# Designing an antibody Fv against UPF0346 protein AC622_08375

Target, UPF0346 protein AC622_08375 from Bacillaceae: MKSFYQYLMTYRNALKKTEMSLFAENVFYDHGFPKNSSDYHEVSHYLEMNGDYILDMSLFDEAWNAYMQHMGE

Starting Fv, with VH and VL each numbered sequentially: VH: QVQLVQSGAEVKKPGASVKVSCKASGYISEGRRMNWVRQAPGQGLEWIGWINMESGNTKYNEKFKGRVTMTRDTSISTAYMELSRLRSDDTAVYYCATHTVSPRAPLNYWGQGTLVTVSS VL: DIQMTQSPSSLSASVGDRVTITCKASQNIFKKLAWFQQKPGKAPKALIYSADKLQSGVPSRFSGSGSGTDFTLTISSLQPEDFATYYCQQVVTLPLTFGQGTKLEIK

Structure prediction before any mutation:
Amino acid sequence: MKSFYQYLMTYRNALKKTEMSLFAENVFYDHGFPKNSSDYHEVSHYLEMNGDYILDMSLFDEAWNAYMQHMGE
Amino acid sequence: QVQLVQSGAEVKKPGASVKVSCKASGYISEGRRMNWVRQAPGQGLEWIGWINMESGNTKYNEKFKGRVTMTRDTSISTAYMELSRLRSDDTAVYYCATHTVSPRAPLNYWGQGTLVTVSS
Amino acid sequence: DIQMTQSPSSLSASVGDRVTITCKASQNIFKKLAWFQQKPGKAPKALIYSADKLQSGVPSRFSGSGSGTDFTLTISSLQPEDFATYYCQQVVTLPLTFGQGTKLEIK
Repeated sequence: MKSFYQYLMTYRNALKKTEMSLFAENVFYDHGFPKNSSDYHEVSHYLEMNGDYILDMSLFDEAWNAYMQHMGE
Repeated sequence: QVQLVQSGAEVKKPGASVKVSCKASGYISEGRRMNWVRQAPGQGLEWIGWINMESGNTKYNEKFKGRVTMTRDTSISTAYMELSRLRSDDTAVYYCATHTVSPRAPLNYWGQGTLVTVSS
Repeated sequence: DIQMTQSPSSLSASVGDRVTITCKASQNIFKKLAWFQQKPGKAPKALIYSADKLQSGVPSRFSGSGSGTDFTLTISSLQPEDFATYYCQQVVTLPLTFGQGTKLEIK
């Protein structure tokens, strides 16, 4: 099962800067991020407590929905 | 429903400190950031910083670094903002503000404001 | 810091008018922009988030648009209760910054 972190890292693309690619870059350098988690509430809570680089959690919800769609394929 | 109630107006002399409180009532979800925003008379809004009500982590606007301290008491759901070495241009209404469940929307809950007047 | 510049600084309009207020960011903020309404003696009230999403309980005559650096708040048919000062705010980077405000007055 692919974790949310593993999925999000696929957005690291130097050719195209998007909100999602910048989020992925910040998460990559966040050494405390729960890299093995597939639990929405665990990751959401972590970001609310420690994710100074994400100011609008609707971006996280967008990323999570994409992750869930990918996992359902 | 979240309701934010702030402490009353204060009159201070230059060089003093002020501590404004903001009590949150109603449902409060974990990890909520309590923001502080001020507005000088006839002027716009200026973000001062936030405190994470659960972790106690703070972020301050660099303009206030060294003069502002934000704290909270989770047992009474209350945030505090202390501004030191006051000067006349710190005269403003100080607001606390937060989100509903998490920071997924703009600041949609605001306290009533606390007027702080700094005069010699 | 990201500067937010609103235009116009003030305007006069009549009930029923269509009103447009603009907000320009000094750098790309994607759609991470909120709009607030403030009446004299009151705290600001959130209207729009994510540039174009209407906050719950806000009348449908309010709408937002834009992305990148240029954003617009529109009131399709001005009502008496809409005379207020309007602020935009970016939420992409710290410090959070507001526009200087646009005062909407009754003609």

All structures and binding changes described here are computed predictions, not experimental observations.

## Variant 1

Problem: The variant with VH S55M, VL F30N and VL L96I binds about as well as the parent sequence (the best design so far). True or false?

Solution: False; predicted binding is far weaker. In the parent, VH S55 lies against target M49, VL L96 grazes target L55, and VL F30 in CDR-L1 rests on target T18, E19 and L22. Polar asparagine may be a poor replacement for that ring, but the variant cannot be placed reliably, so its contacts are unknown.

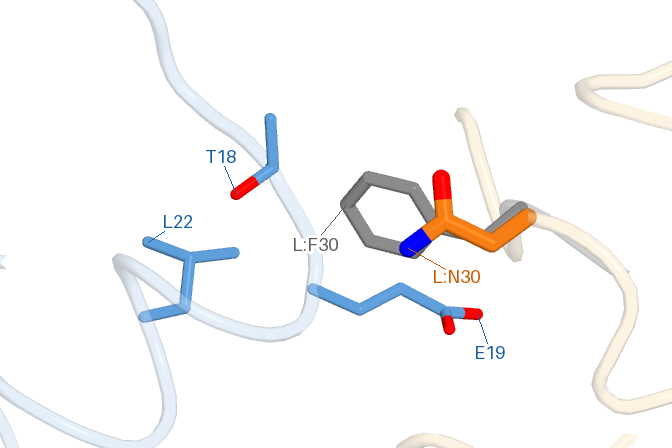
VL F30N overlaid on the parent pose near target T18, E19 and L22, with the old side chain gray, the new one orange and target residues blue. In every panel, a dashed line is a polar contact in that particular model; some don't hold up in repeat predictions, and the text doesn't count them.

## Variant 2

Problem: Would VH R33Y, VL K31T and VL L94I hurt the binder's grip?

Solution: Yes, the predicted grip weakens sharply. VH R33 in CDR-H1 hydrogen-bonds to the backbone of target loop residues G51 and I54, which tyrosine probably cannot reproduce. The VL substitutions also alter packing on target L55 and a faint contact with E19. No dependable pose emerges to separate these effects.

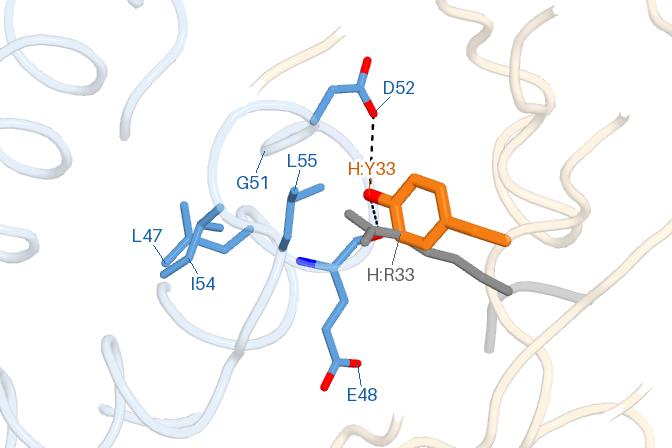
VH R33Y near target G51, I54 and L55.

## Variant 3

Problem: Would VH E30T, VH P103R and VL F30S make the binder better?

Solution: Probably not; it is predicted to be worse. VH E30 has no stable contact to lose, but VH P103 sits against target M57 and may stiffen CDR-H3, and serine offers little of the VL F30 ring's surface. Either loss could matter, though the variant's placement is uncertain.

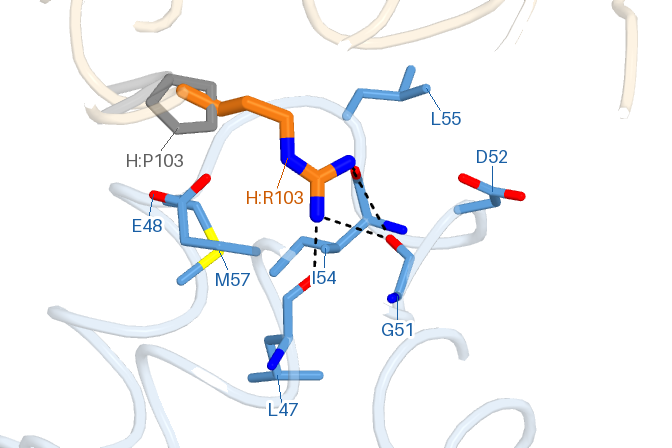
VH P103R near target L55 and M57.

## Variant 4

Problem: Evaluate VL F30K with VL V91F: better binder, worse binder or equivalent?

Solution: A much worse binder, by prediction. Lysine at VL 30 could in principle pair with target E19, but it gives up the flat face against L22. Phenylalanine at VL 91 may crowd CDR-L3, where valine only skims target L55. The unresolved pose confirms neither idea.

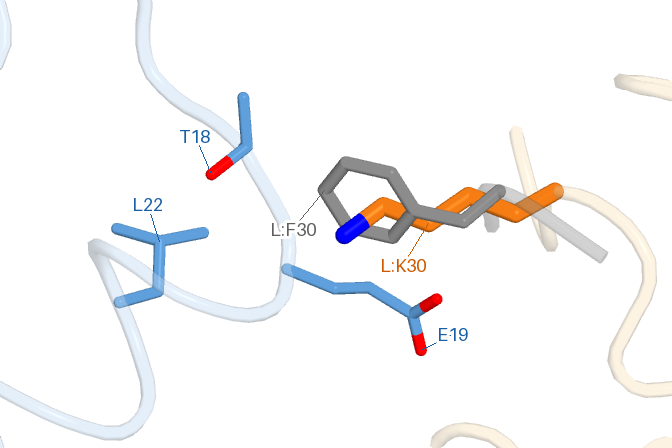
VL F30K beside target T18, E19 and L22.

## Variant 5

Problem: The variant with VH E30D, VH G31P and VL F30M binds about as well as the parent. True or false?

Solution: False; modelled binding falls steeply, leaving no clear pose. Methionine keeps VL 30 hydrophobic, so ring shape may matter. However, although neither VH residue steadily touches the target, proline could distort CDR-H1 near VH R33.

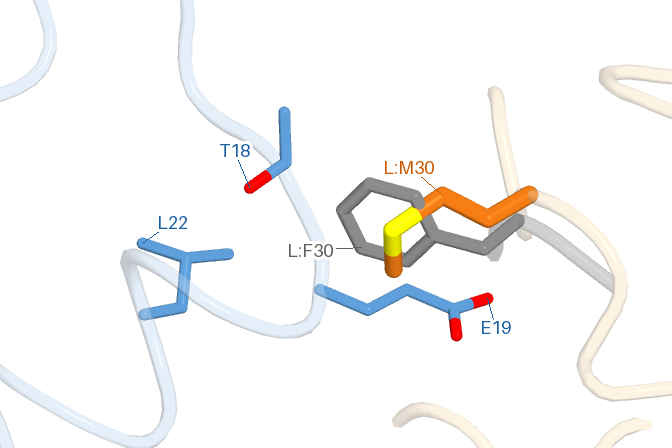
VL F30M beside target T18, E19 and L22.

## Variant 6

Problem: Would VL F30A and VL S50D weaken the binder's hold?

Solution: Yes, greatly, according to the prediction. Alanine removes the ring covering target T18, E19 and L22. VL S50 in CDR-L2 brushes target D56 and S58, so aspartate there would put like charges close together. Both explanations are inferences, since the binding mode is unsettled.

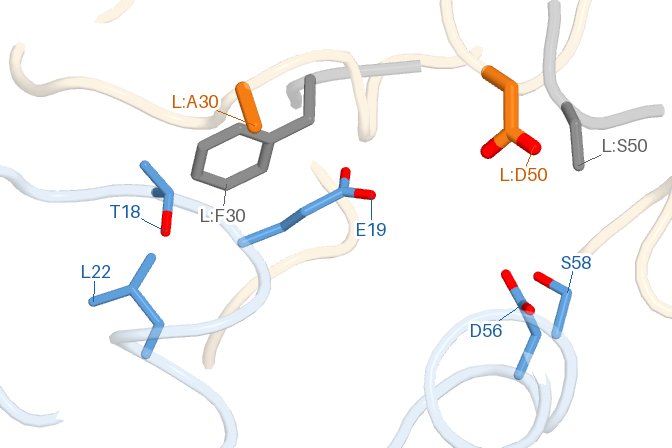
VL F30A and VL S50D with target T18, E19, L22, D56 and S58.

## Variant 7

Problem: Would VH E54L and VL F30R improve the binder?

Solution: Probably not; it looks far worse in the prediction. Leucine seems a reasonable partner for target M49, which VH E54 leans on, and arginine could suit target E19. No reliable pose explains the drop, but the loss of VL F30 is again a suspect.

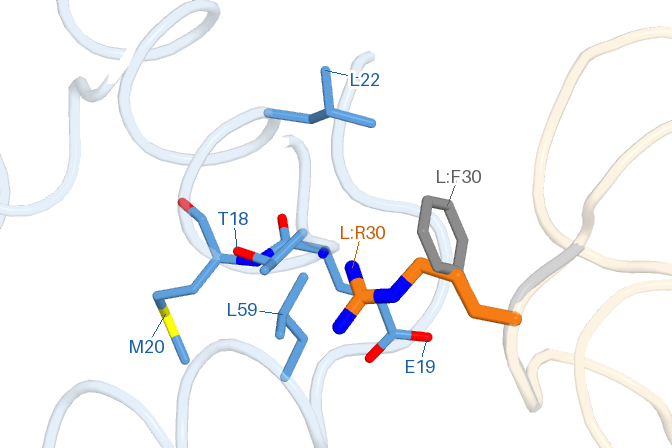
VL F30R overlaid on the parent pose near target T18, E19 and L22.

## Variant 8

Problem: Evaluate VH E54R, VH S102T and VH R104A: better, worse or equivalent?

Solution: Worse, as computed. VH R104 in CDR-H3 hydrogen-bonds to target Y40 and S44, forms salt bridges with E48 and D61, and lies along M57. Alanine cannot supply those polar interactions. The charge reversal at VH 54 may also contribute, whereas VH S102 has no lasting contact. The new pose is uncertain.

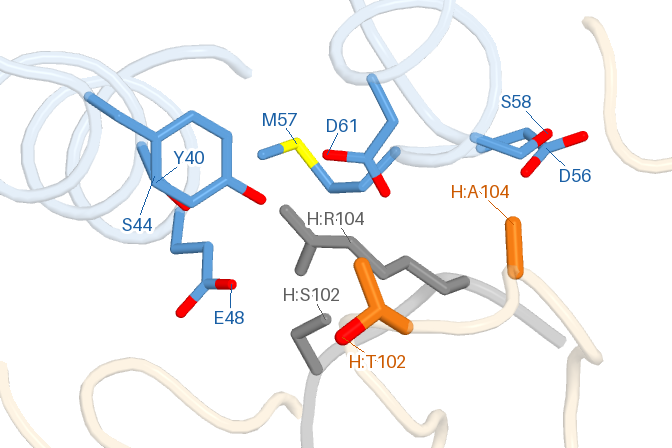
VH R104A and VH S102T overlaid on the parent pose near target Y40, S44, E48, M57 and D61.

## Variant 9

Problem: The variant with VH N52T and VL L94P binds about as well as the parent. True or false?

Solution: False; it is expected to bind far more weakly and has no trustworthy pose. VH N52 in CDR-H2 hydrogen-bonds to the target E48 backbone, which the shorter threonine may not reach. Proline could reshape CDR-L3 while removing the leucine that meets target L55.

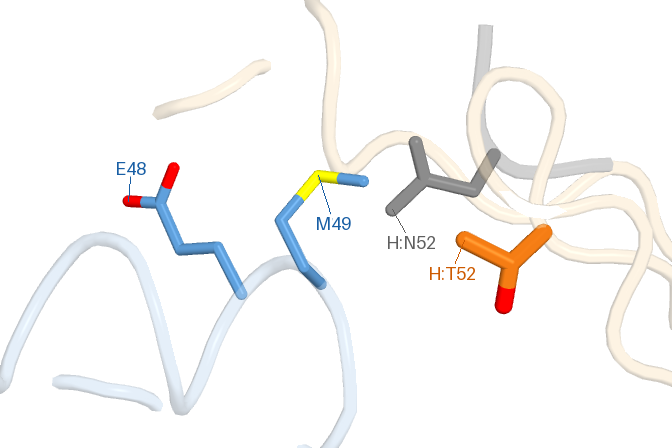
VH N52T beside target E48 and M49.

## Variant 10

Problem: Would VH R32F, VL K32R and VL V92G hurt the binder's grip?

Solution: No, the predicted grip improves greatly, and this becomes the parent sequence. VL K32 in CDR-L1 forms salt bridges with target E19 and D56. Arginine keeps them and adds a salt bridge to E62, a hydrogen bond to S58 and packing against L59. Its broad guanidinium group plausibly suits this acidic cluster by engaging several partners at once.

VH F32 only grazes target E48, and VL 92 skims target L55 before and after. Elsewhere, VH H99 gains a hydrogen bond to target E48, and VL S50 to target E62. The contacts point toward VL K32R, but it is not tested alone.

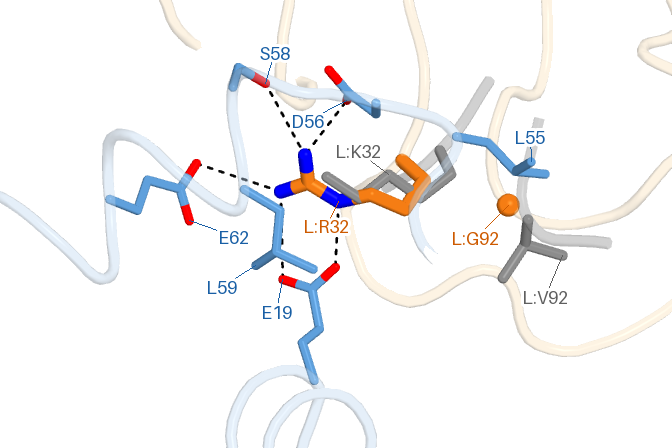
VL K32R and VL V92G with target E19, L55, D56, S58, L59 and E62.

## Variant 11

Problem: Would VH F32R and VH S55N make the binder better?

Solution: Probably, yes; predicted binding improves, and both substitutions carry forward into the new parent. VH N55 keeps serine's packing against target M49 and adds a hydrogen bond to its backbone, perhaps because the amide reaches farther. VH 32 returns to arginine and still only brushes target E48, suggesting that the earlier gain does not depend on phenylalanine.

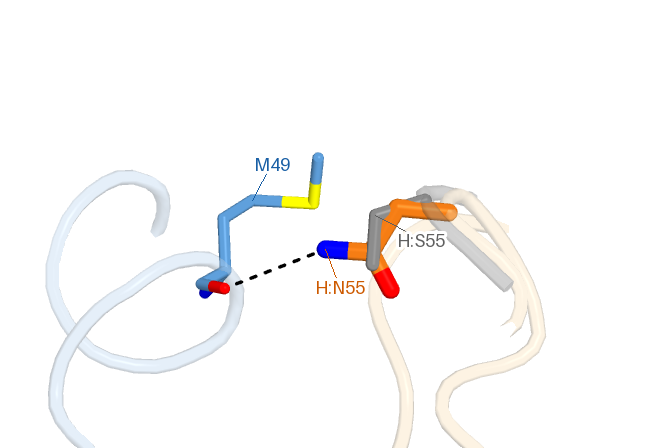
VH S55N beside target M49.

## Variant 12

Problem: Evaluate VH R32Y, VH R104D and VL F30Y: better, worse or equivalent?

Solution: Far worse by prediction, with no settled pose. Aspartate at VH 104 replaces the salt-bridge partner of target E48 with a like charge, which probably repels it. That makes it hard to judge tyrosine at either the peripheral VH 32 or VL 30, where it preserves the ring.

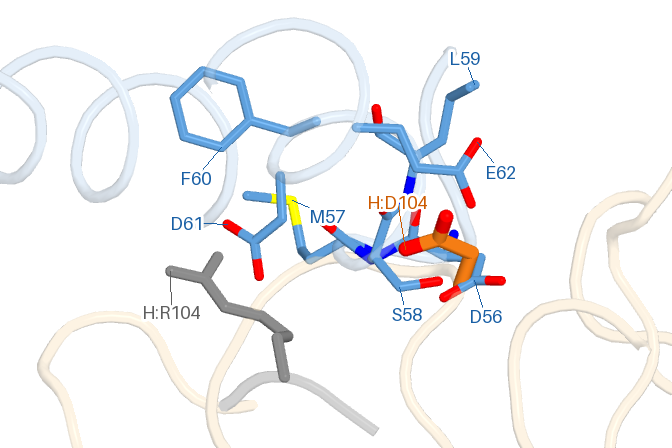
VH R104D overlaid on the parent pose near target D56, M57 and D61.

## Variant 13

Problem: The variant with VH R33E and VL F30L binds about as well as the parent. True or false?

Solution: False; computed binding is much weaker. Glutamate cannot donate hydrogen bonds to the backbone of target G51 and I54, and it adds negative charge beside an acidic surface. Leucine may also cover target L22 less well than phenylalanine. The pose is too uncertain to apportion the loss.

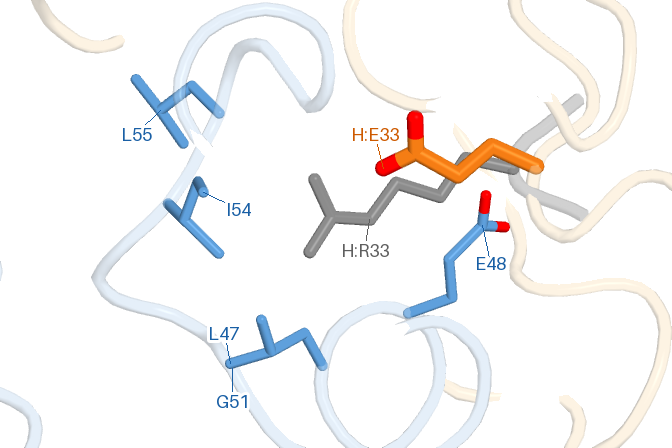
VH R33E overlaid on the parent pose near target E48, G51 and I54.

## Variant 14

Problem: Would VH R104G, VL R32Y and VL G92D weaken the binder's hold?

Solution: Yes, predicted binding drops sharply, and no clear placement remains. The variant loses the arginine paired with target E48 and the one paired with E19, D56 and E62. It also adds an acid near target L55. Poorer charge complementarity is a likely explanation.

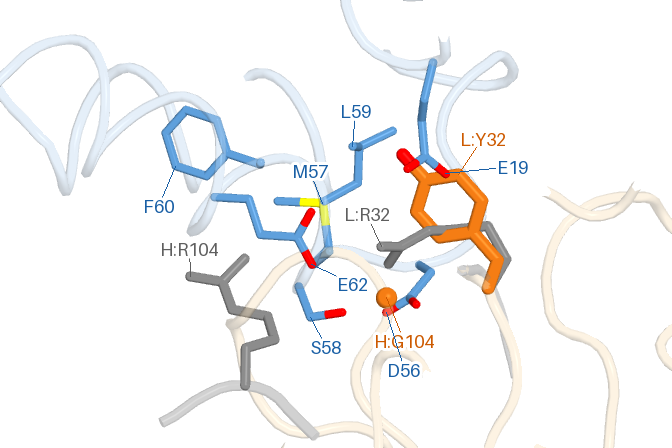
VL R32Y and VH R104G overlaid on the parent pose near target E19, D56, M57 and E62.

## Variant 15

Problem: Would VL F30Q, VL Y49W and VL K53R improve the binder?

Solution: Probably not; it is modelled as far worse. Framework residue VL Y49 rests against target S58, and VL K53 against target E62. Their replacements keep similar chemistry but are bulkier, while glutamine removes the VL 30 ring. Crowding or lost packing could be responsible; the variant's contacts are undetermined.

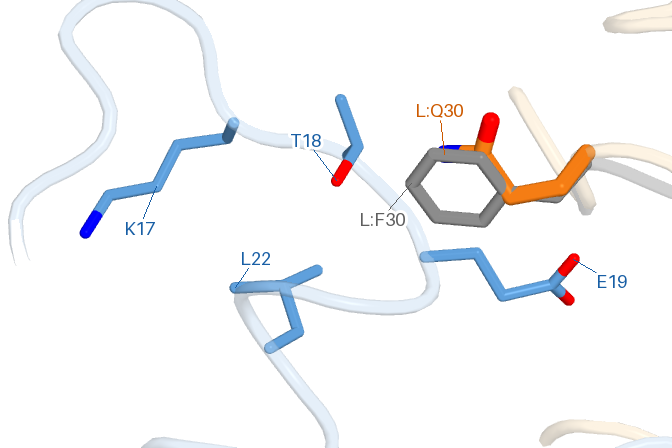
VL F30Q overlaid on the parent pose near target K17, T18, E19 and L22.

## Variant 16

Problem: Evaluate VL R32Y, VL K53N and VL T93S: better, worse or equivalent?

Solution: Much worse in the prediction, without a reliable pose. Tyrosine cannot form the salt bridges of VL R32, and asparagine removes another positive charge near target E62. VL T93 only skims target L55, so the lost charges seem the likelier cause.

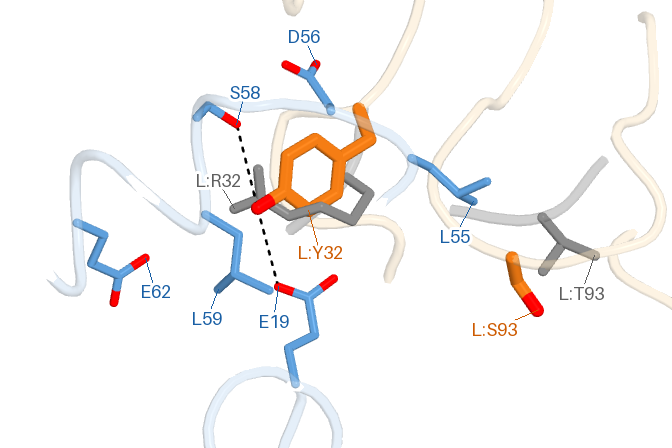
VL R32Y and VL T93S with target E19, L55, D56, S58 and E62.

## What the target wants from a binder

The best design is variant 11, which differs from the start by VH S55N, VL K32R and VL V92G. It is predicted to bind far better, with moderate confidence in its interface.

Final sequence: VH: QVQLVQSGAEVKKPGASVKVSCKASGYISEGRRMNWVRQAPGQGLEWIGWINMENGNTKYNEKFKGRVTMTRDTSISTAYMELSRLRSDDTAVYYCATHTVSPRAPLNYWGQGTLVTVSS VL: DIQMTQSPSSLSASVGDRVTITCKASQNIFKRLAWFQQKPGKAPKALIYSADKLQSGVPSRFSGSGSGTDFTLTISSLQPEDFATYYCQQVGTLPLTFGQGTKLEIK

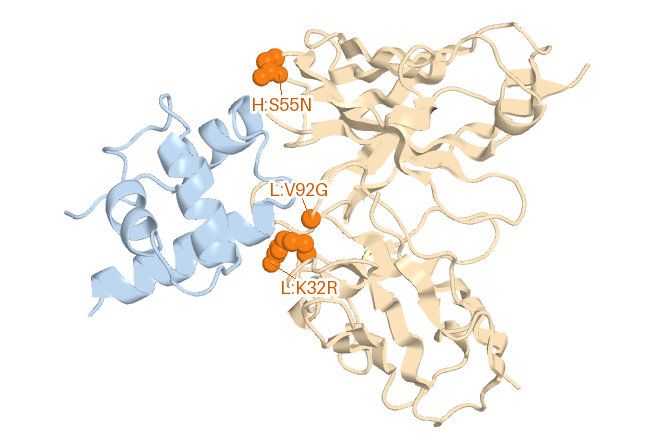
The final complex, with the target pale blue, the binder pale orange and side chains that differ from the start as orange spheres.

The predictions favor positive side chains facing the target's acids: arginine at VL 32 for E19, D56 and E62, arginine at VH 104 for E48, and lysine at VH 59 for D52. They also favor hydrogen-bond donors for the target backbone, with VH R33 meeting G51 and I54, VH N52 meeting E48, and VH N55 meeting M49. Nonpolar packing comes from VL F30 against target T18, E19 and L22, and from VH W50 and VL L94 against target L55.

The predictions argue against replacing VL F30 or the arginines at VH 33, VH 104 and VL 32, and against adding acids near the target's own. Every variant that does so fares worse, although each carries other substitutions, so the share of any one position remains an inference.